# Reshaping a Minibinder Helix and Loops Against a Biotin/Lipoyl-Binding Carrier Protein

The target is a biotin/lipoyl-binding carrier protein from Acetobacteraceae, possibly one domain of a longer protein. The binder is an 87-residue minibinder.

Target sequence: MAEIRVKAEIAGSVWKILVQPGEAVAAEDSLMLLESMKMEIPVVAPRAGTVLEWRVAEGEAVAEGDVVVVLRA

Starting binder sequence: GPDNERVDVRALLTVVDDDGDVERQAGTIPSSLKNRKRDALLAALKFLQRNGVEDVTASASPIDPDDPSRVRATVEAPGFTLTVEVQ

Co-folded model of the target and the binder:
């Protein structure tokens, strides 16, 4: 029953959310695309789980270390 | 699968400026085979963000087309080229 707080690894903005609440994901699956320095970088799942809640929206600026999504393992 | 297992891999960061001066740093980064190119690019971009770089052109590809575990990310920035090679 672990909740996993997935954090942005670099500052940027949310380009595209790729998965929705309720979706199952495997470790290393892409969850969203982050734009940083005009480059597209996927944010990936650290472990398998189910998407519980997005903490950011498309177009939103994020800082390194910000929680972007919560998964249930 | 083992392709999505993150392990510490050796990485070599090389900066070449417009005068041809070269600086190298070796270390490790956490990486999966599934996301090897992404992991190399992220390492490069983290270095650049710490140095205030805003716009880059970047790509990543295998160093050896027969071995997807070894990749090179190349980033062109104003005044220098950065590579991150995962071994």
């Amino acid at each position: 029953m672990a909740e996993i707080r997935v954090k942005a690894e670099i500052a940027g903005s949310v380009w595209k959310i790729l998965v929705q609440p309720g979706e199952a994901v495997a470790a290393e699956d892409s969850l969203m695309l982050l734009e940083s320095m005009k480059m597209e970088i996927p944010v990936v799942a650290p472990r398998a789980g189910t998407v519980l809640e997005w903490r950011v929206a498309e177009g939103e600026a994020v800082a390194e270390g910000d929680v972007v999504v919560v998964l249930r393992a | 699968g083992p392709d999505n297992e993150r392990v510490d891999v050796r990485a070599l960061l090389t900066v070449v400026d417009d005068d041809g001066d070269v600086e190298r740093q070796a270390g490790t980064i956490p990486s999966s085979l599934k996301n090897r190119k992404r992991d190399a690019l992220l390492a490069a971009l983290k270095f650049l963000q710490r140095n205030g770089v805003e716009d880059v052109t970047a790509s990543a590809s295998p160093i050896d087309p027969d071995d997807p575990s070894r990749v090179r990310a190349t980033v062109e920035a104003p005044g220098f080229t950065l590579t991150v090679e995962v071994q």

Every structure described here is a computed model, and the direction in which each mutation moves binding is likewise a computed prediction that no measurement has confirmed.

The modelled site on the target has three characters. One is acidic: Glu28 and Asp29 in a loop, with Glu9 in another. One is greasy: Ile10, Met37, Met39 and Ile41. The third is Lys38, a lone positive charge between the two methionines. In families like this one, the lysine of such a Met-Lys-Met motif typically carries the cofactor.

The starting binder meets the acidic loop with its own loop residues Asn4, Arg6, Ser32, Lys34 and Asn35. Its helix 1 runs over the greasy part, with Leu42, Leu45 and Leu48 facing the target, while Arg38 reaches Glu9 and Gln49 reaches Ala11. Binder Asp55 pairs with target Lys38.

Each step below tries one mutation on the running best, the strongest predicted design so far. A mutation is carried forward only if it is predicted to improve on that design.

## Step 1: Lys34Arg

What consequence does Lys34Arg have for the binding of the binder to the target?

Prediction: binding becomes much weaker. The running best is still the starting design.

Lys34 sits in a binder loop, where it lies against target Glu28 and forms a salt bridge with Asp29. With arginine there, the model does not settle on a trustworthy placement, so the new contacts cannot be read. Arginine keeps the positive charge, so charge alone does not explain the drop. The larger, differently shaped end group may fit poorly, but that is only an inference.

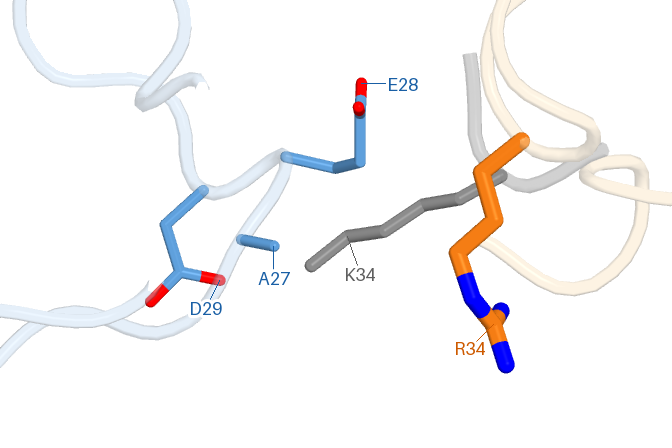
Close-up of Lys34Arg, with the old side chain in gray, the new one in orange and target residues Ala27, Glu28 and Asp29 in blue. Dashes in these pictures mark polar contacts in a single prediction; the text counts only contacts that most of the models share.

## Step 2: Leu41Gln

Would ordering Leu41Gln give me a better binder than I have now?

Prediction: no, an equivalent binder. The starting design remains the running best.

Leu41 is on helix 1, at the margin of the interface, with only slight contact to target Ile41. Glutamine there has similarly slight contact with Met39 and Ile41, and binder Val56 now rests against Met37. A side chain that touches so little probably has little to lose, which would explain why swapping a greasy residue for a polar one changes nothing here.

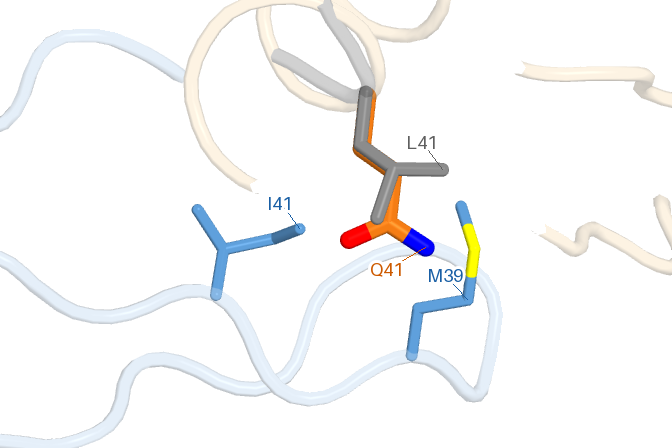
Close-up of Leu41Gln, with target residues Met39 and Ile41.

## Step 3: Val56Thr

Is Val56Thr an upgrade over the running best for binding?

Prediction: no, it's a sideways move. The starting design stays in place.

Val56 lies in a binder loop and makes marginal contact with target Met37 and Met39. Threonine, close to valine in size but more polar, keeps only the marginal contact with Met37. Elsewhere, Arg6 loses its packing against Glu28, and Asp55 loses its packing against Lys38. The contacts do not explain why these losses leave the prediction level.

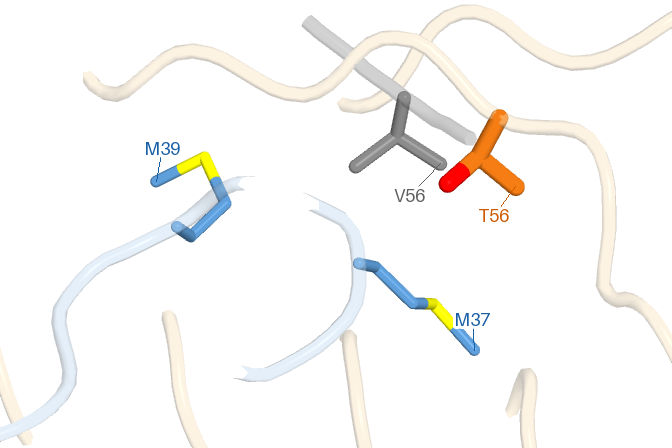
Close-up of Val56Thr, with target residues Met37 and Met39.

## Step 4: Arg6Tyr

Is binding lost with Arg6Tyr?

Prediction: yes, binding declines, and by a large margin. The running best is unchanged.

Arg6, a loop residue, lies against target Glu28 and forms a salt bridge with it. Tyrosine still lies against Glu28, but the salt bridge is gone, and neighboring Asn4 loses its contact with the same glutamate. The likely reason is charge: tyrosine's ring can cover an acidic residue but cannot offer the positive charge that answers it.

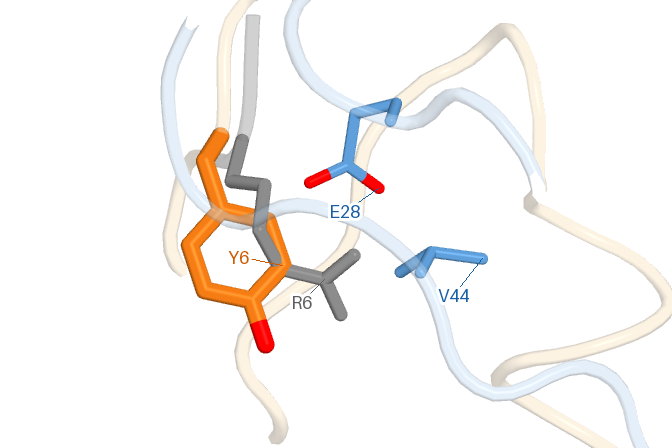
Close-up of Arg6Tyr, with target residues Glu28 and Val44.

## Step 5: Gln49Trp

What consequence does Gln49Trp have for the binding of the binder to the target?

Prediction: binding becomes weaker. The starting design is kept.

Gln49, on helix 1, rests against target Ile10 and Ala11, and its side chain hydrogen-bonds to the backbone of Ala11. Tryptophan keeps the contact with Ala11 and adds one with Met37, but loses Ile10 and the hydrogen bond. Lys46 gains a salt bridge with Glu9, while Asp55 loses its packing against Lys38. The bulky ring system probably gives up more in polar fit than it earns in greasy contact.

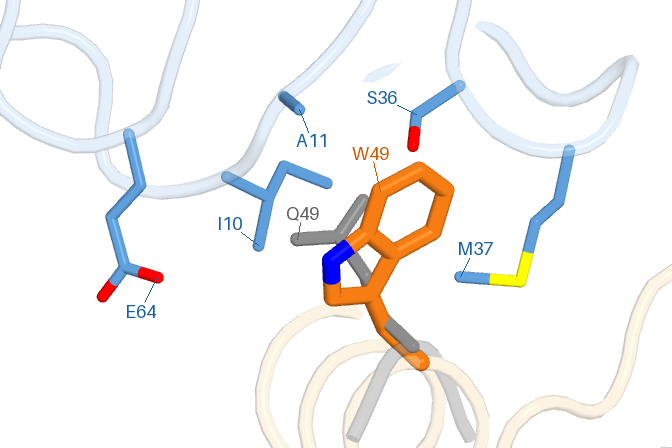
Close-up of Gln49Trp, with target residues Ile10, Ala11, Ser36, Met37 and Glu64.

## Step 6: Asn4Thr

Would ordering Asn4Thr give me a better binder than I have now?

Prediction: no, an equivalent binder. The running best does not change.

Asn4, near the start of the binder, touches target Ala27 and Glu28, and its side chain hydrogen-bonds to the backbone of Ala27. Threonine keeps both contacts but not the hydrogen bond. Meanwhile, a backbone-to-backbone hydrogen bond appears between binder Val56 and target Met37. One gain may offset one loss, though the contacts cannot prove that balance.

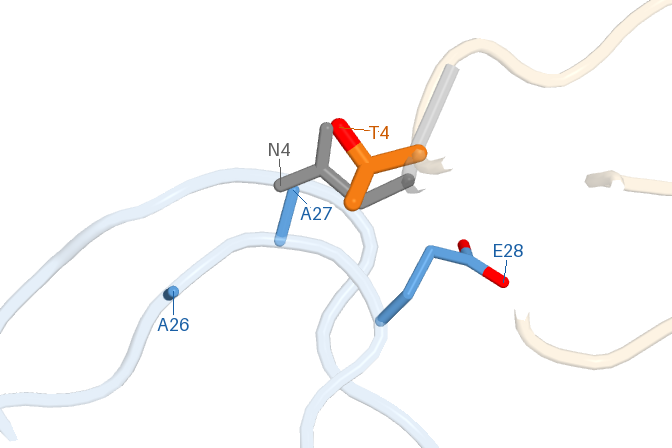
Close-up of Asn4Thr, with target residues Ala26, Ala27 and Glu28.

## Step 7: Arg38Tyr

Is Arg38Tyr an upgrade over the running best for binding?

Prediction: no, it's a downgrade. The starting design still stands.

Arg38, on helix 1, does several jobs: a salt bridge with target Glu9, a side-chain hydrogen bond to the backbone of Pro42, and packing against Pro42 and Val44. Tyrosine keeps only the contact with Pro42. Lys46 picks up a salt bridge with Glu9, and Leu41 now lies against Ile41, yet the prediction still falls. Losing arginine's charge and hydrogen bond together is the plausible cause.

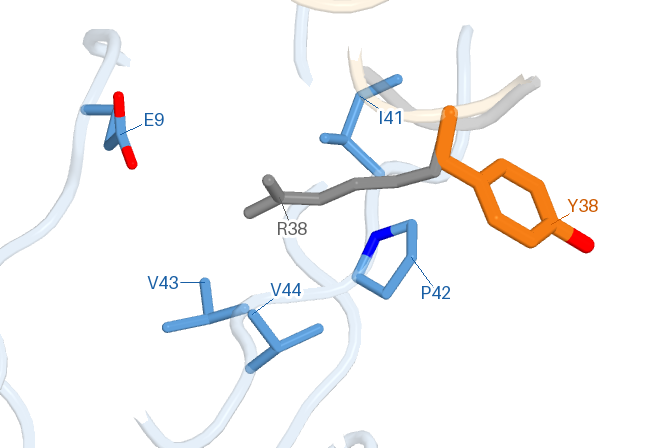
Close-up of Arg38Tyr, with target residues Glu9, Ile41, Pro42, Val43 and Val44.

## Step 8: Leu45Ala

Is binding lost with Leu45Ala?

Prediction: no, it's gained. Leu45Ala is carried forward, and the design containing it becomes the running best.

Leu45 is on the target-facing side of helix 1, against Met37, Met39 and Ile41. Alanine touches only Met39. The neighbors make up ground: Leu41 now lies against Met39, Leu42 reaches Ile41, and the backbones of Val56 and Met37 share a hydrogen bond. A plausible reading is that the smaller side chain lets the surrounding residues sit closer to the target.

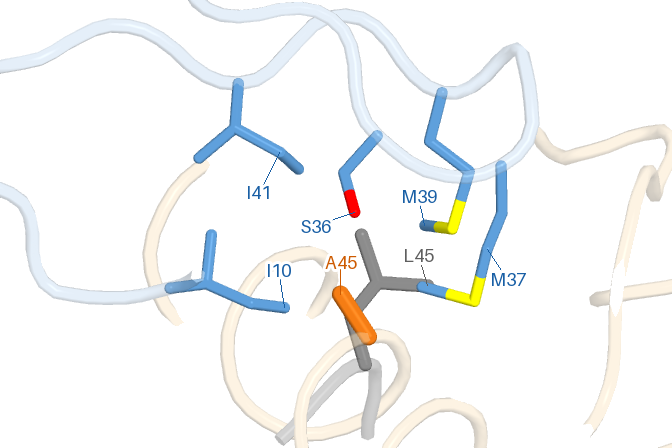
Close-up of Leu45Ala, with target residues Ile10, Ser36, Met37, Met39 and Ile41.

## Step 9: Asn35Leu

What consequence does Asn35Leu have for the binding of the binder to the target?

Prediction: binding becomes much weaker. The running best remains the Leu45Ala design.

Asn35, in the loop before helix 1, hydrogen-bonds to both the backbone and the side chain of target Glu28. With leucine, the model gives no placement firm enough to read contacts from. Leucine's side chain cannot hydrogen-bond, so it cannot replace what asparagine does beside this acidic residue, and that probably accounts for much of the loss.

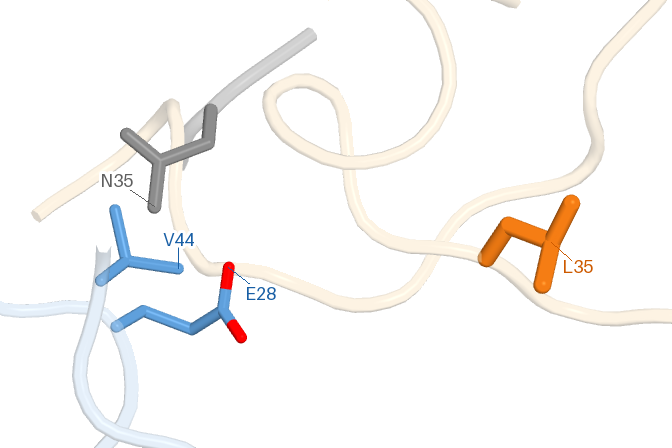
Close-up of Asn35Leu, the variant laid onto the earlier design's pose, with target residues Glu28 and Val44.

## Step 10: Val56Ile

Would ordering Val56Ile give me a better binder than I have now?

Prediction: no, a worse binder. The Leu45Ala design is retained.

In the running best, Val56 lies against target Met39 and shares a backbone-to-backbone hydrogen bond with Met37. Isoleucine keeps the Met39 contact, but that hydrogen bond disappears. Leu41 also loses Met39, and Asp55 loses its packing against Lys38. The extra bulk may disturb a close backbone approach, although the mutation adds only one carbon.

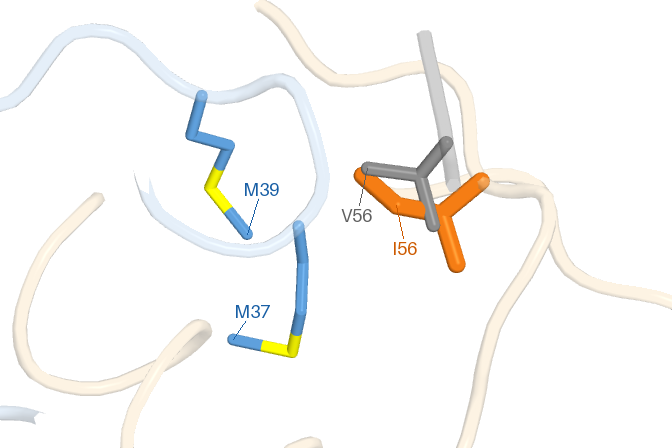
Close-up of Val56Ile, with target residues Met37 and Met39.

## Step 11: Leu41Gln

Is Leu41Gln, now made alongside Leu45Ala, an upgrade over the running best for binding?

Prediction: yes, it's an upgrade. The running best now carries both Leu45Ala and Leu41Gln.

Leu41 rests against target Met39 in this background, and glutamine rests against both Met39 and Ile41. Around it, Ala45 touches Ile10, Lys46 forms a salt bridge with Glu9, and Gln49 hydrogen-bonds to Glu64. There are losses too: Asn4 leaves Ala27, Leu42 leaves Ile41, and binder Asp39 no longer sits near the like-charged Glu28, which should be a relief. The same mutation made no difference when residue 45 was leucine, so its predicted value seems to depend on context.

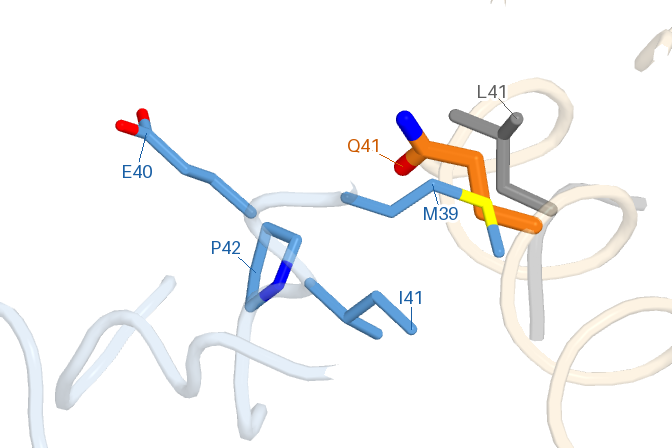
Close-up of Leu41Gln, with target residues Met39, Glu40, Ile41 and Pro42.

## Step 12: Leu48Phe

Is binding lost with Leu48Phe?

Prediction: yes, binding declines, and by a large margin. The double mutant remains the running best.

Leu48, on helix 1, lies against target Met37, and phenylalanine does too. The change shows in its neighbors: Gln41 loses Met39 and Ile41, and Ala45 loses Ile10. Leu42 gains Ile41 and Ala58 gains Met39, but Asp39 is again close to the like-charged Glu28. The larger ring may push the helix out of its preferred fit.

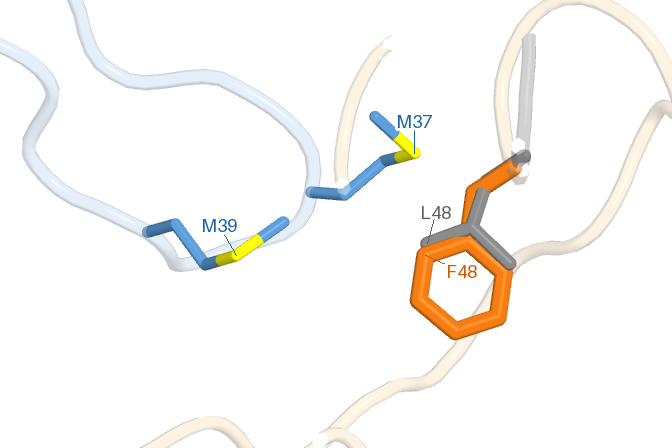
Close-up of Leu48Phe, with target residues Met37 and Met39.

## Step 13: Ser59Arg

What consequence does Ser59Arg have for the binding of the binder to the target?

Prediction: binding becomes weaker. The running best is unchanged.

Ser59, on strand 3, hydrogen-bonds through its side chain to the backbone of target Lys38. Arginine keeps such a bond and adds contact with Lys38 and Met39. Asp55 gains a salt bridge with Lys38 and Leu42 gains Ile41, but Gln41 loses Ile41, Gln49 loses its hydrogen bond to Glu64, and Asp39 nears Glu28 again. Placing a positive arginine against a positive lysine is a likely part of the cost.

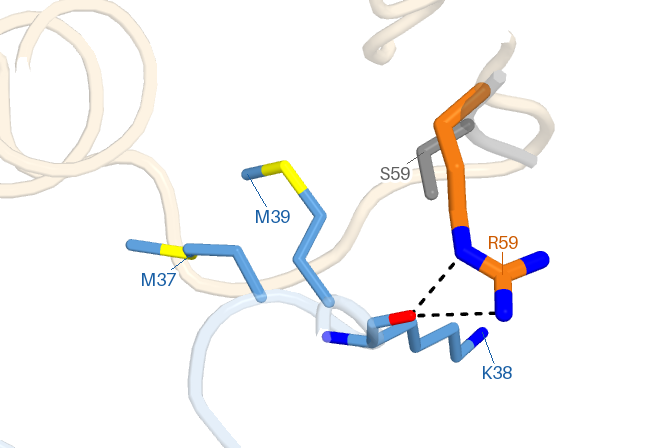
Close-up of Ser59Arg, with target residues Met37, Lys38 and Met39.

## Step 14: Leu48Tyr

Would ordering Leu48Tyr give me a better binder than I have now?

Prediction: no, a much worse binder. The double mutant is kept.

Tyrosine, like leucine, lies against target Met37. As with phenylalanine, Gln41 loses Met39 and Ile41, Ala45 loses Ile10, and Asp39 comes near Glu28, while Ala58 gains Met39. Both aromatic replacements fail alike in the predictions, which suggests that ring size matters more here than tyrosine's added polarity.

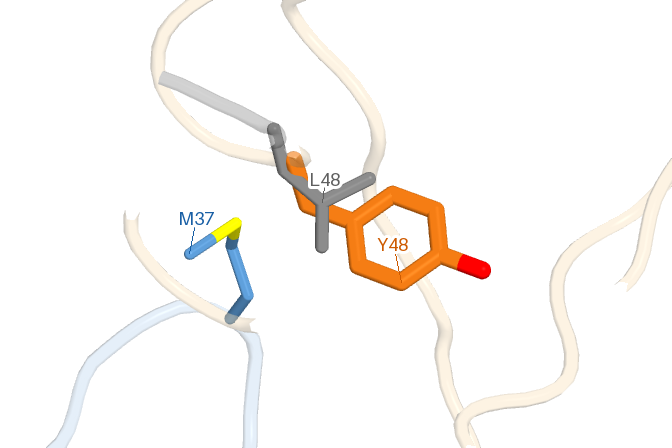
Close-up of Leu48Tyr, with target residue Met37.

## Step 15: Gln41Ile

Is Gln41Ile an upgrade over the running best for binding?

Prediction: no, it's a downgrade. Glutamine stays at position 41.

Gln41 rests against target Met39 and Ile41, while isoleucine has only slight contact with either. Ala45 loses Ile10, and Lys46 loses both its packing against Ile10 and its salt bridge with Glu9. Asn4 regains Ala27, Leu42 regains Ile41, and Gln49 hydrogen-bonds to Ser36, without making up the difference. The shorter, branched side chain probably reaches these residues less well than glutamine.

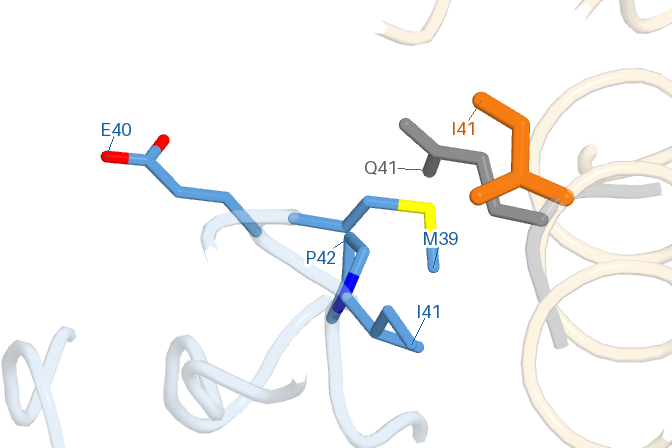
Close-up of Gln41Ile, with target residues Met39, Glu40, Ile41 and Pro42.

## Step 16: Ala45Glu

Is binding lost with Ala45Glu?

Prediction: yes, binding declines, and by a large margin. Alanine stays at position 45.

Ala45 touches target Ile10 in the running best. With glutamate there, the model finds no placement it can stand behind, so no new contacts can be described. A negative charge is a poor match for a greasy surface of isoleucine and methionine, and that is the simplest explanation.

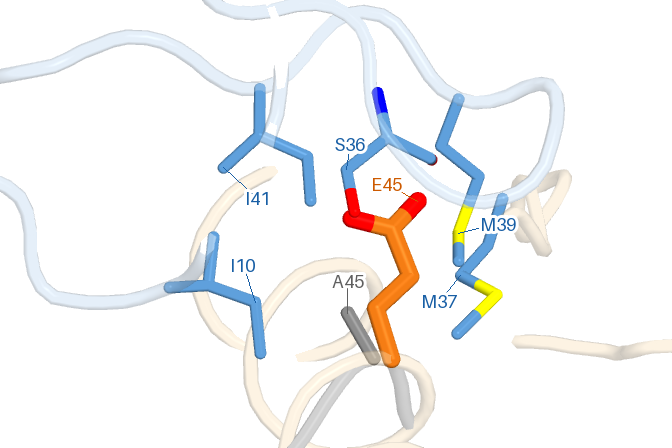
Close-up of Ala45Glu, the variant laid onto the earlier design's pose, with target residues Ile10, Ser36, Met37, Met39 and Ile41.

## Step 17: Ala45Met

What consequence does Ala45Met have for the binding of the binder to the target?

Prediction: none; binding is about unchanged, so the running best stays as it is.

Methionine reaches much further than alanine, touching target Ile10, Ser36, Met37, Met39 and Ile41. Arg38 and Leu42 also gain Ile41. Against that, Lys46 loses its salt bridge with Glu9, Val56 loses Met37 and Lys38, and Asp39 nears Glu28. The added greasy contact is probably paid for by these losses, a reminder that more contact is not automatically better.

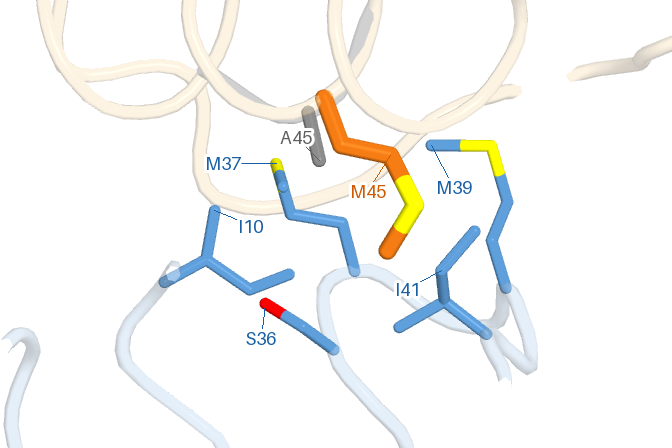
Close-up of Ala45Met, with target residues Ile10, Ser36, Met37, Met39 and Ile41.

## Step 18: Ala45Tyr

Would ordering Ala45Tyr give me a better binder than I have now?

Prediction: no, a much worse binder. The running best keeps alanine.

Tyrosine lies against target Met39 and Ile41 but gives up Ile10. Gln41 loses its contacts with Met39 and Ile41, and Gln49 exchanges its hydrogen bond to Glu64 for one to Ser36. Asn4 gains Ala27, while Asp39 again nears Glu28. Flexible methionine is tolerated here and tyrosine is not, so the rigid bulk of the ring is a reasonable suspect.

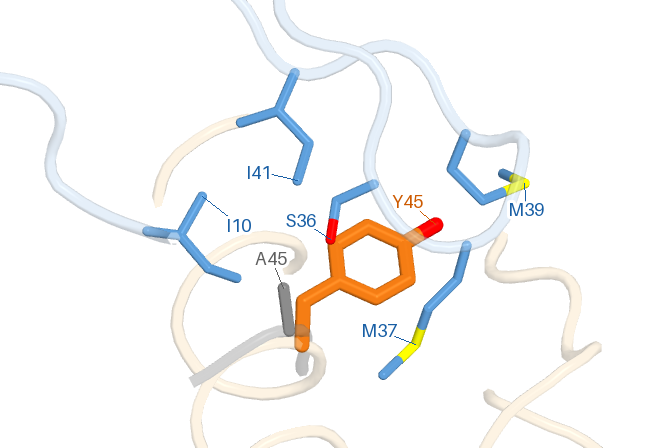
Close-up of Ala45Tyr, with target residues Ile10, Ser36, Met37, Met39 and Ile41.

## The Final Design: Leu45Ala with Leu41Gln

The overall best is the double mutant, which is predicted to bind better than the starting design.

Final binder sequence: GPDNERVDVRALLTVVDDDGDVERQAGTIPSSLKNRKRDAQLAAAKFLQRNGVEDVTASASPIDPDDPSRVRATVEAPGFTLTVEVQ

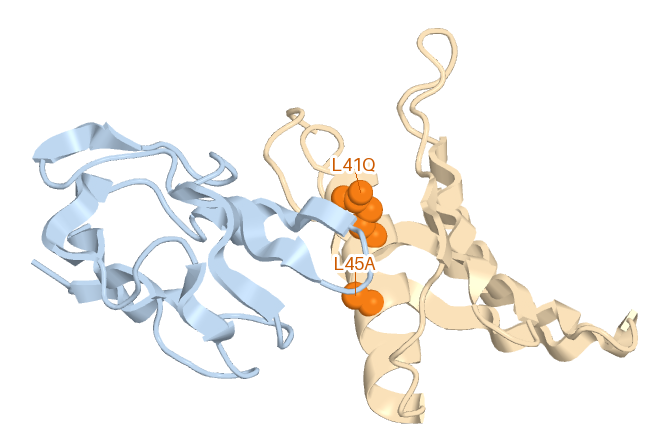
The whole final complex, with the target in pale blue, the binder in pale orange and the side chains that differ from the start shown as orange spheres.

## What This Target Wants from a Binder

The predictions favor a binder that answers the acidic loop with positive charge and hydrogen bonds. Arg6 pairs with Glu28, and tyrosine is a poor substitute. Lys34 pairs with Asp29, and even arginine is predicted to cost a great deal, so the exact side chain seems to matter as well as the charge. Asn35 should stay able to hydrogen-bond to Glu28. Asn4 is more forgiving, since threonine does about as well.

Along helix 1, the predictions favor keeping Arg38 for Glu9 and Pro42, and Gln49 for Ala11. Position 48 wants leucine rather than an aromatic ring against Met37. Position 45 favors small alanine over leucine, tolerates methionine, and does badly with glutamate or tyrosine. Position 41 favors glutamine once residue 45 is alanine, but shows no preference over leucine before that.

Near Lys38, serine at position 59 is favored over arginine, and valine at position 56 over isoleucine, with threonine about level with valine when tested in the starting design. The broader lesson is to avoid filling the greasy surface with bulk for its own sake: several larger side chains keep or gain contacts of their own while their neighbors lose theirs, and none is predicted to improve binding.